The starting design is a 64-residue minibinder that lays its first helix along cytochrome b-c1 complex subunit 7 of the house dust mite Dermatophagoides pteronyssinus, with a smaller contact from its second helix. Nothing here is measured: both the structures and the effects on binding are computed predictions.

Target sequence: MVHLTKTLRFINNPGFRKFYYGLQGYNKYGLYYDDFYDYTDPAHLEAVRRLPPDLYDQHTYRVIRASQLEITKQFLPKEQWPSYEEDMDKGRFLTPYLDEVMKEKKEKEEWVNFLSKD

Starting binder sequence: SNELIKSILEAQLERLRIQILVAVDRLFEADSDEEYERTFKYLEKTIPAYLKVEKEKEEVERNQ

Predicted structure:
Amino acid sequence: MVHLTKTLRFINNPGFRKFYYGLQGYNKYGLYYDDFYDYTDPAHLEAVRRLPPDLYDQHTYRVIRASQLEITKQFLPKEQWPSYEEDMDKGRFLTPYLDEVMKEKKEKEEWVNFLSKD
Amino acid sequence: SNELIKSILEAQLERLRIQILVAVDRLFEADSDEEYERTFKYLEKTIPAYLKVEKEKEEVERNQ
Repeated sequence: MVHLTKTLRFINNPGFRKFYYGLQGYNKYGLYYDDFYDYTDPAHLEAVRRLPPDLYDQHTYRVIRASQLEITKQFLPKEQWPSYEEDMDKGRFLTPYLDEVMKEKKEKEEWVNFLSKD
Repeated sequence: SNELIKSILEAQLERLRIQILVAVDRLFEADSDEEYERTFKYLEKTIPAYLKVEKEKEEVERNQ
């Protein structure tokens, strides 16, 4: 565990992350990082449920557009591709809600564990 | 028919490729055993799915 964490920390630097963003290529379909949220995780599902309607509708639009591009073997015009910087900002639209859900989950677990002691 | 099937398989491969790479990207930010385990479980499903679709595409190409 410690060795894996140290190895991943070396890789987790801004230069490498921007390079890796280019390898993924999802921005060519107009997608953001959080458009790939883990729908199998209840915490992510709750975070999505808390999204303001505007953000949810924009997410839905991006997914539908990307699906059409994938089927037709096309990309957006290059001037429309989200930049790495845009993705780090606007593309992390779920993070505030997920952080809130995780904080509540941790507090509930601490309360349950406290009651279960003894 | 074979051309349509091949196109569907290629779109599935592209989707799976991106999903796998995004899951790897989550490992770069993970800082808990739970996050690592969840991500590895996701990869345990998606990588075999990619290989299966790749094999199906090869079979379609071989039958052309």

In the middle of helix 1, binder I18, L21, V22 and V24 sit against an aromatic surface formed by target Y20, Y26, Y29 and F36. On one side, binder E10 and R15 form salt bridges with target K73 and E70. On the other, binder D25 and E29 pair with target R17, and binder F28 rests on target N12, F16 and Y20. From helix 2, binder R38 reaches target D41.

Each step makes replacements in the reference, meaning the best binder so far, and is judged against it.

Step 1 makes S7E and I18D. Binder S7 only grazes target K73, while I18 nestles among target Y26, Y29 and F36. The modeled complex suggests that the pair greatly loosens binding, and it is dropped. Neither new residue holds a steady contact, and the binder sits differently. The likely cause is D18, since a carboxylate is costly to take out of water and bury among aromatic rings.

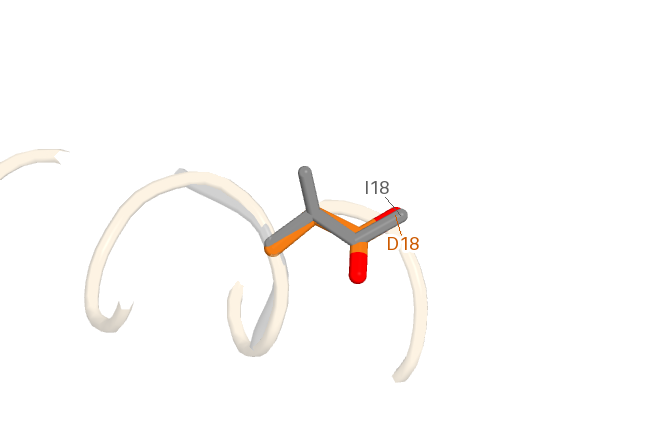
I18D, with the old binder laid onto the new pose; old side chains are gray, new ones orange and target residues blue, though none is near enough to draw here. Here and below, any dashes link polar atoms that lie close in one sampled model; a bond that most other predictions lack is treated as absent in the text.

Step 2 makes R15F and V24I. Binder R15 hydrogen-bonds to target S67 and pairs with target E70, and V24 leans on target Y20. Predicted affinity after these replacements is about unchanged, so the reference stays. F15 lies against target Y29, A66, S67 and E70, while I24 only brushes target Y20. Ring packing may roughly repay the lost polar bonds.

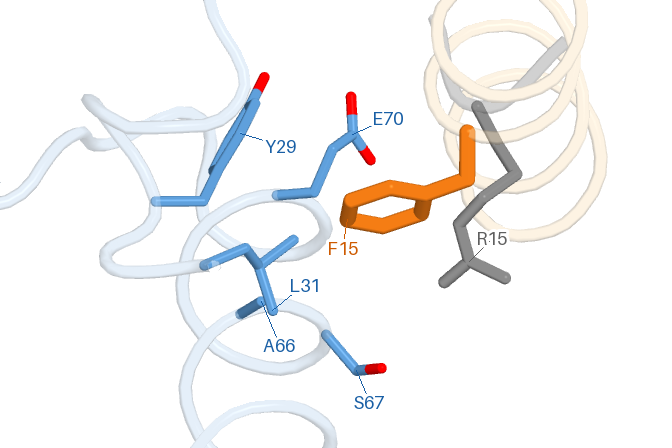
R15F beside target Y29, L31, A66, S67 and E70.

Step 3 combines R15F with Y36F. Binder R15 again starts from its bonds to target S67 and E70, and Y36, on helix 2, skims target L4, T5 and L8. The computed effect on binding is neutral, and neither replacement is kept. F15 covers the same patch plus target L31, and binder F36 has no lasting contact. This again looks like an even trade at position 15.

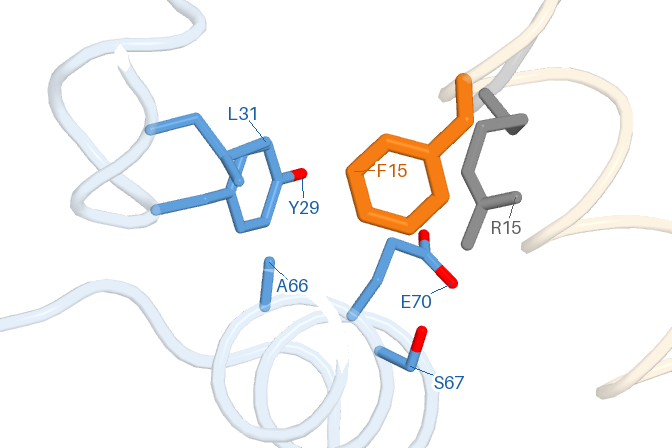
R15F with target Y29, L31, A66, S67 and E70 around it.

Step 4 combines R15F with E29D. Binder R15 pairs with target E70, while E29 rests on target R17 and forms salt bridges with it and target R92. With the reference as the baseline, the pair slightly raises predicted affinity, and both replacements are carried forward. F15 packs as in step 3, and the shorter D29 keeps only the bridge to target R17. The contacts do not explain this small gain.

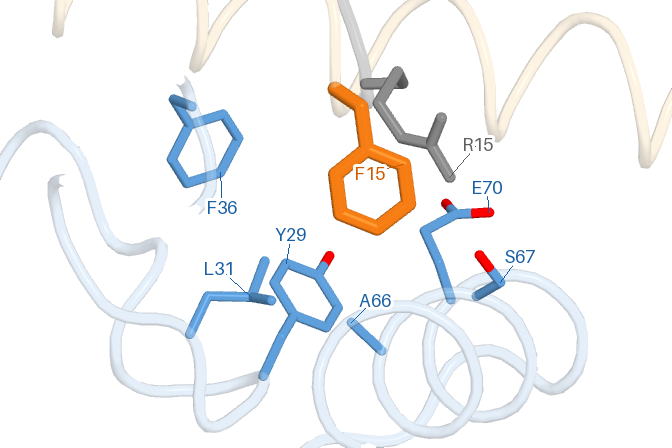
R15F among target Y29, L31, F36, A66, S67 and E70.

Step 5 makes R17H and D25V. Binder R17 hydrogen-bonds to the backbone of target Q24, while D25 pairs with target R17 and touches target Y20, Q24 and Y33. The model suggests that these replacements loosen binding severely, and they are discarded. The binder can no longer be placed with confidence, so new contacts cannot be read. Losing the aspartate's salt bridge is a plausible cause, though histidine's shorter reach may contribute.

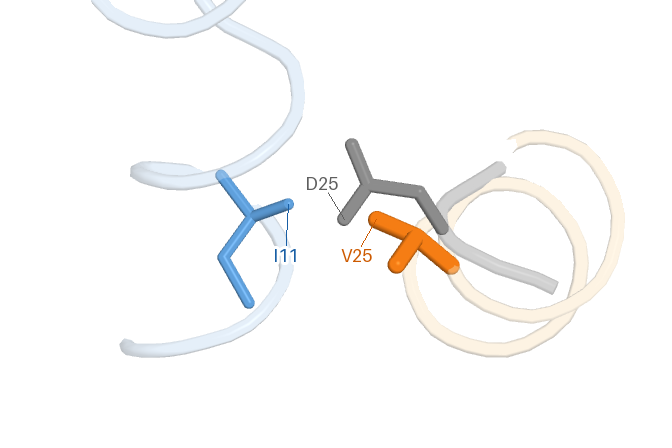
D25V near target I11, with the old binder laid onto the new pose.

Step 6 makes V22G and Y42F. Binder V22 sits against target Y26, Y33 and F36, and Y42 against target D38. Affinity after this change is predicted to be much reduced, and the reference stands. G22 just reaches target Q24, and F42 shifts to target Y39. Glycine is the likelier culprit, because it both removes nonpolar packing and tends to destabilize a helix.

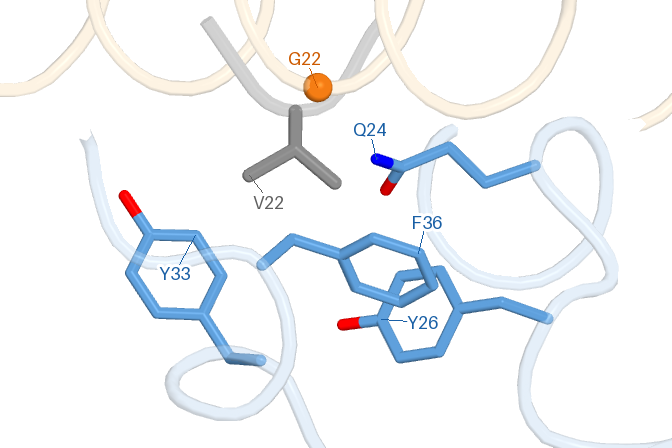
V22G facing target Q24, Y26, Y33 and F36.

Step 7 makes F15Y and D25P. Binder F15 covers target Y29, L31, A66, S67 and E70, and D25 holds its salt bridge to target R17. The predicted effect on binding is strongly detrimental, so both are dropped. Y15 has only a backbone hydrogen bond to target E70, and P25 touches only target Y20. Proline removes the charge and lacks the amide hydrogen a helix needs, so it probably disturbs helix 1 beyond its own position.

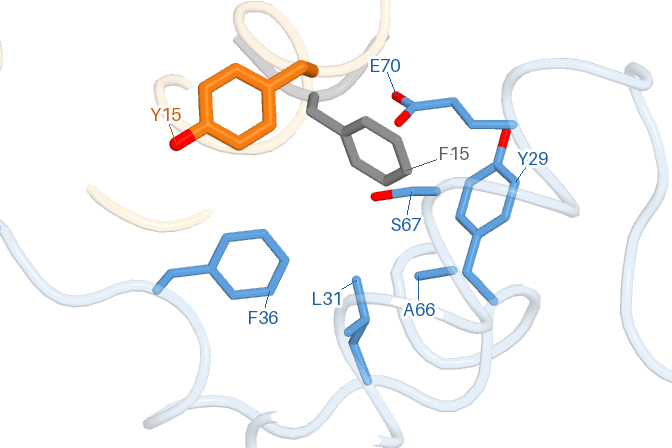
F15Y beside target Y29, L31, F36, A66, S67 and E70.

Step 8 makes V22M and R38Y. Binder V22 contacts target Y26, Y33 and F36, and R38 pairs with target D41. Against the reference, the pair keeps modeled affinity near baseline and is not adopted. M22 meets the same aromatic rings, and Y38 hydrogen-bonds to target D38. Flexible, nonpolar methionine seems able to stand in for valine, and the salt bridge from position 38 appears dispensable here.

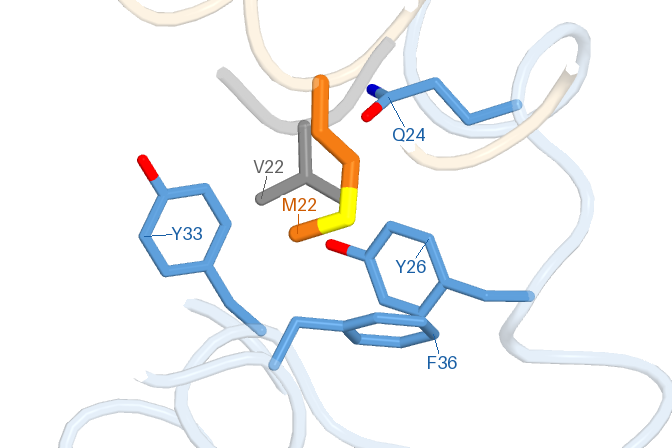
V22M facing target Q24, Y26, Y33 and F36.

Step 9 makes D29E, Y42W and K45R. Binder D29 pairs with target R17, while on helix 2, Y42 touches target D38 and K45 grazes target T40. The modeled complex suggests that the three together tighten binding, and this design becomes the reference. W42 spreads over target F36, Y37 and D38. R45 forms a salt bridge with target D38 and a hydrogen bond with target T40, and E29 adds packing on target R17. A firmer hold by helix 2 is the likely explanation, although no single replacement can be credited.

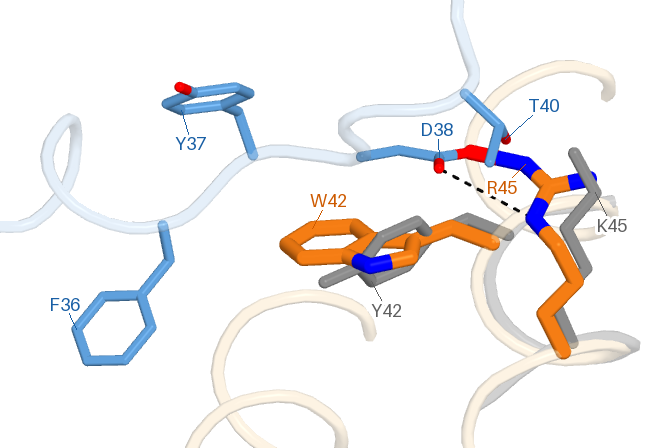
Y42W and K45R next to target F36, Y37, D38 and T40.

Step 10 makes Q19L and V24M in helix 1. Binder Q19 rests on target F36, and V24 on target Y20. Predicted affinity after these replacements is reduced, and they are left out. L19 still touches target F36, but M24 hardly meets target Y20. Weaker packing there may matter, yet I24 loosens the same contact in step 2 without a net cost, so the cause remains unclear.

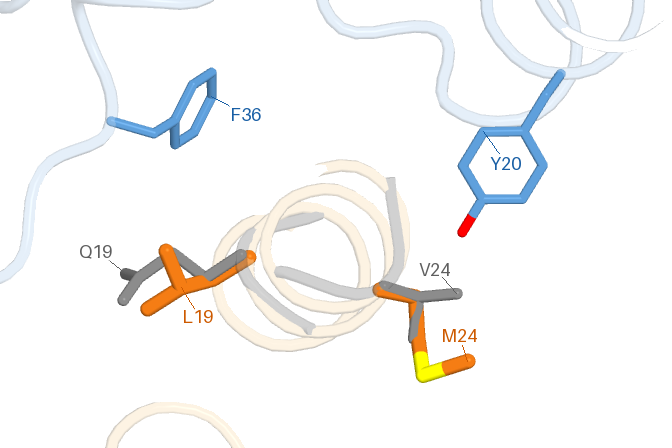
Q19L and V24M with target Y20 and F36.

Step 11 makes F15R and Y36F. Binder F15 lies on target Y29, A66, S67 and E70, and Y36 now touches target M1. The computed effect on binding is slightly favorable, and both enter the reference. R15 regains its hydrogen bond to target S67 and its salt bridge to target E70, while binder F36 skims target L4 and L8. Binder A11 also settles against target E70 and I71. The polar bonds may suit this background a little better, but earlier steps show no general preference for arginine.

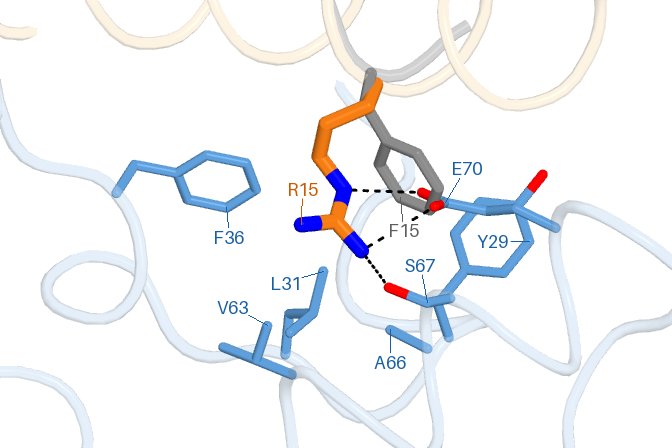
F15R among target Y29, L31, F36, V63, A66, S67 and E70.

Step 12 makes L21R, V22W and D25F. Binder L21 sits on target Y20 and Q24, V22 sits on target Y26 and F36, and D25 bonds to target R17 and Q24. With the reference as the baseline, the set sharply lowers predicted affinity and is rejected. No reliable placement of the binder emerges. A new charge, two bulky rings and a lost salt bridge probably exceed what the center of the interface can accommodate.

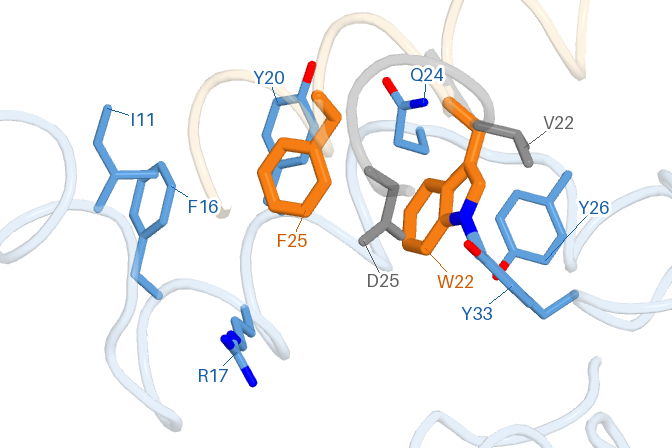
D25F and V22W with target I11, F16, R17, Y20, Q24, Y26 and Y33.

Step 13 makes A11H, E14V and F36M. Binder A11 fits against target E70 and I71, E14 hydrogen-bonds to target Y29, and binder F36 lightly meets target L4 and L8. The modeled complex suggests that these replacements loosen binding, so the reference holds. H11 hydrogen-bonds to target E70, V14 touches that same glutamate, and M36 rests on target L4. Binder R15 loses its bonds to target S67 and E70, which suggests that its new neighbors displace it.

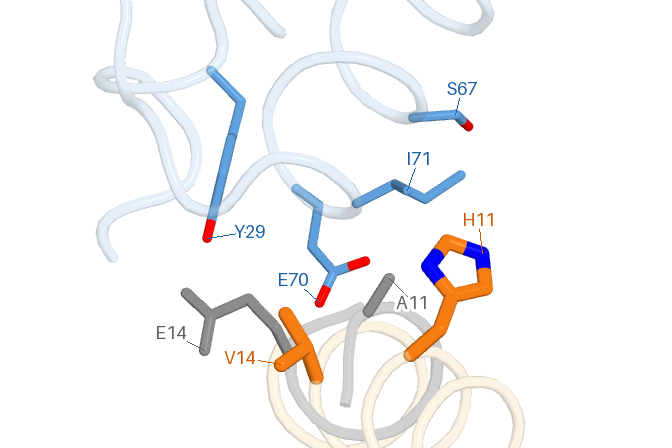
A11H and E14V near target Y29, S67, E70 and I71.

Step 14 makes R15Y and F36R. Binder R15 bonds to target S67 and E70, and binder F36 lies at the fringe, by target L4 and L8. Expected affinity after the pair is essentially unchanged, and it is not kept. Y15 leans on target F36, while R36 finds no stable partner. Tyrosine's apparent tolerance here points to proline as the main problem in step 7.

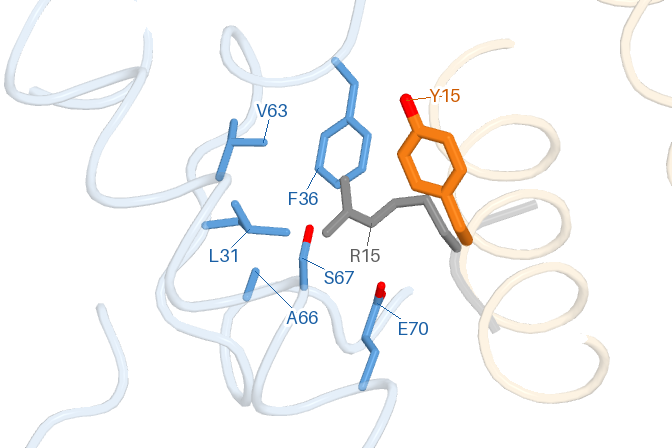
R15Y beside target L31, F36, V63, A66, S67 and E70.

Step 15 makes R26M and F28V. Binder R26 hydrogen-bonds to the backbone of target Y33 and F36, and F28 sits among target L8, I11 and F16. The predicted effect on binding is neutral, leaving the reference in place. M26 lies against target Y33 and F36, and V28 meets target R9 through packing and a backbone hydrogen bond. These contacts, with a new salt bridge from binder E29 to target R9, may offset the losses.

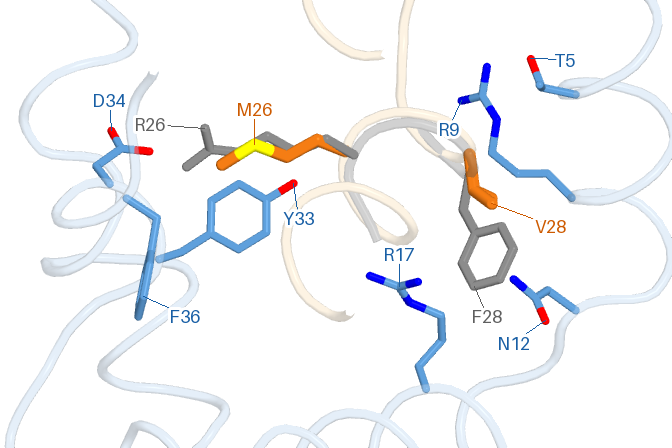
F28V and R26M with target T5, R9, N12, R17, Y33, D34 and F36.

Step 16 makes R15F, F28Y and F36R. Binder R15 pairs with target E70, F28 occupies the nonpolar patch of target L8, I11 and F16, and binder F36 grazes target L4 and L8. Relative to the reference, the set lowers computed affinity and is dropped. F15 returns to its patch around target A66, and R36 just reaches target T5. Y28 moves toward target R9, N12 and R17, hydrogen-bonding to target N12 and the backbone of target L8. Since the other two replacements each appear in neutral steps, the added hydroxyl is the suspect, perhaps drawing the ring off its nonpolar seat.

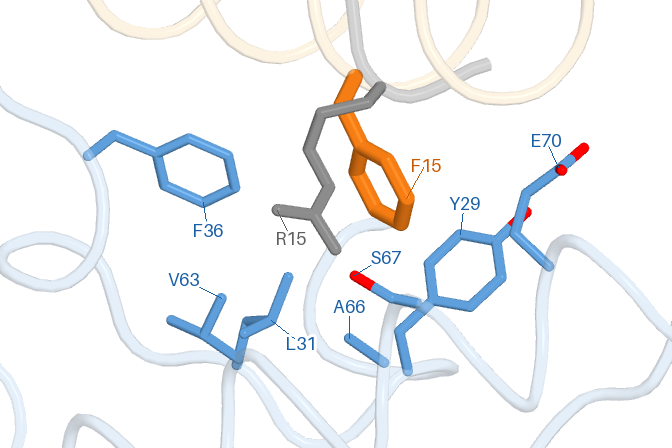
R15F among target Y29, L31, F36, V63, A66, S67 and E70.

Step 17 makes E29S and W42I. Binder E29 pairs with target R17, and W42 spans target F36, Y37 and D38. The modeled complex suggests that binding hardly changes, and the reference is retained. S29 hydrogen-bonds to target R17, and I42 still touches target D38. Neither the charge nor the large ring seems essential, which hints that R45 matters in the gain of step 9.

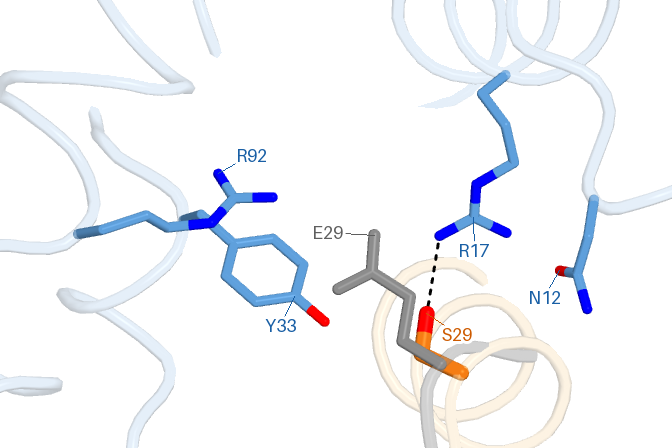
E29S near target N12, R17, Y33 and R92.

Step 18 makes V22Y and R38K. Binder V22 fits against target Y26 and F36, while R38 pairs with target D41 and touches target M102. Predicted affinity after these replacements is greatly reduced, and they are discarded. The binder's position is too uncertain to assign contacts. Lysine keeps the charge, and position 38 accepts a larger change in step 8, so a rigid ring crowding position 22 is the likelier cause.

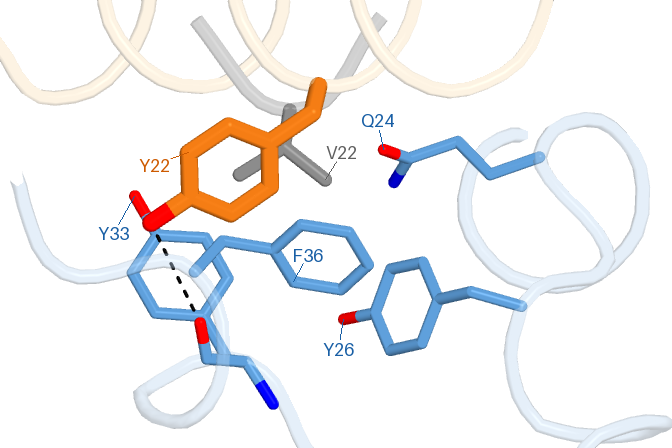
V22Y facing target Q24, Y26, Y33 and F36.

The best design overall is the reference from step 11. It differs from the start by Y36F, Y42W and K45R, as positions 15 and 29 return to their original residues. Its interface is modeled with confidence, and it is predicted to bind far better than the starting design.

Final binder sequence: SNELIKSILEAQLERLRIQILVAVDRLFEADSDEEFERTFKWLERTIPAYLKVEKEKEEVERNQ

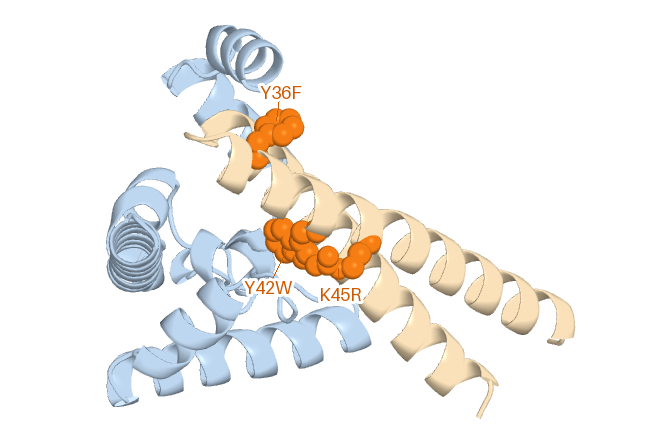
The whole final complex, with the target pale blue, the binder pale orange and the side chains that differ from the start as orange spheres.

The predictions favor an unbroken first helix that presents medium-sized nonpolar side chains at binder positions 18, 21 and 22 to target Y20, Y26, Y29 and F36. Valine or methionine serves at 22, and aspartate at 25 supplies a partner for target R17. Alanine at 11 and glutamate at 14 are best kept, while position 15 accepts arginine or an aromatic ring. Phenylalanine or valine fits at 28, and an acid or serine at 29 maintains contact with target R17. On helix 2, the favored combination is a nonpolar residue at 42 with arginine at 45, reaching target D38 and T40. Binder positions 26, 36 and 38 appear more forgiving.

The predictions disfavor a charge at 18 or 21, glycine or a large ring at 22, the loss of aspartate at 25 and, less strongly, tyrosine at 28 or the pairing of leucine at 19 with methionine at 24. Because every step changes several residues at once, these preferences for individual positions remain inferences.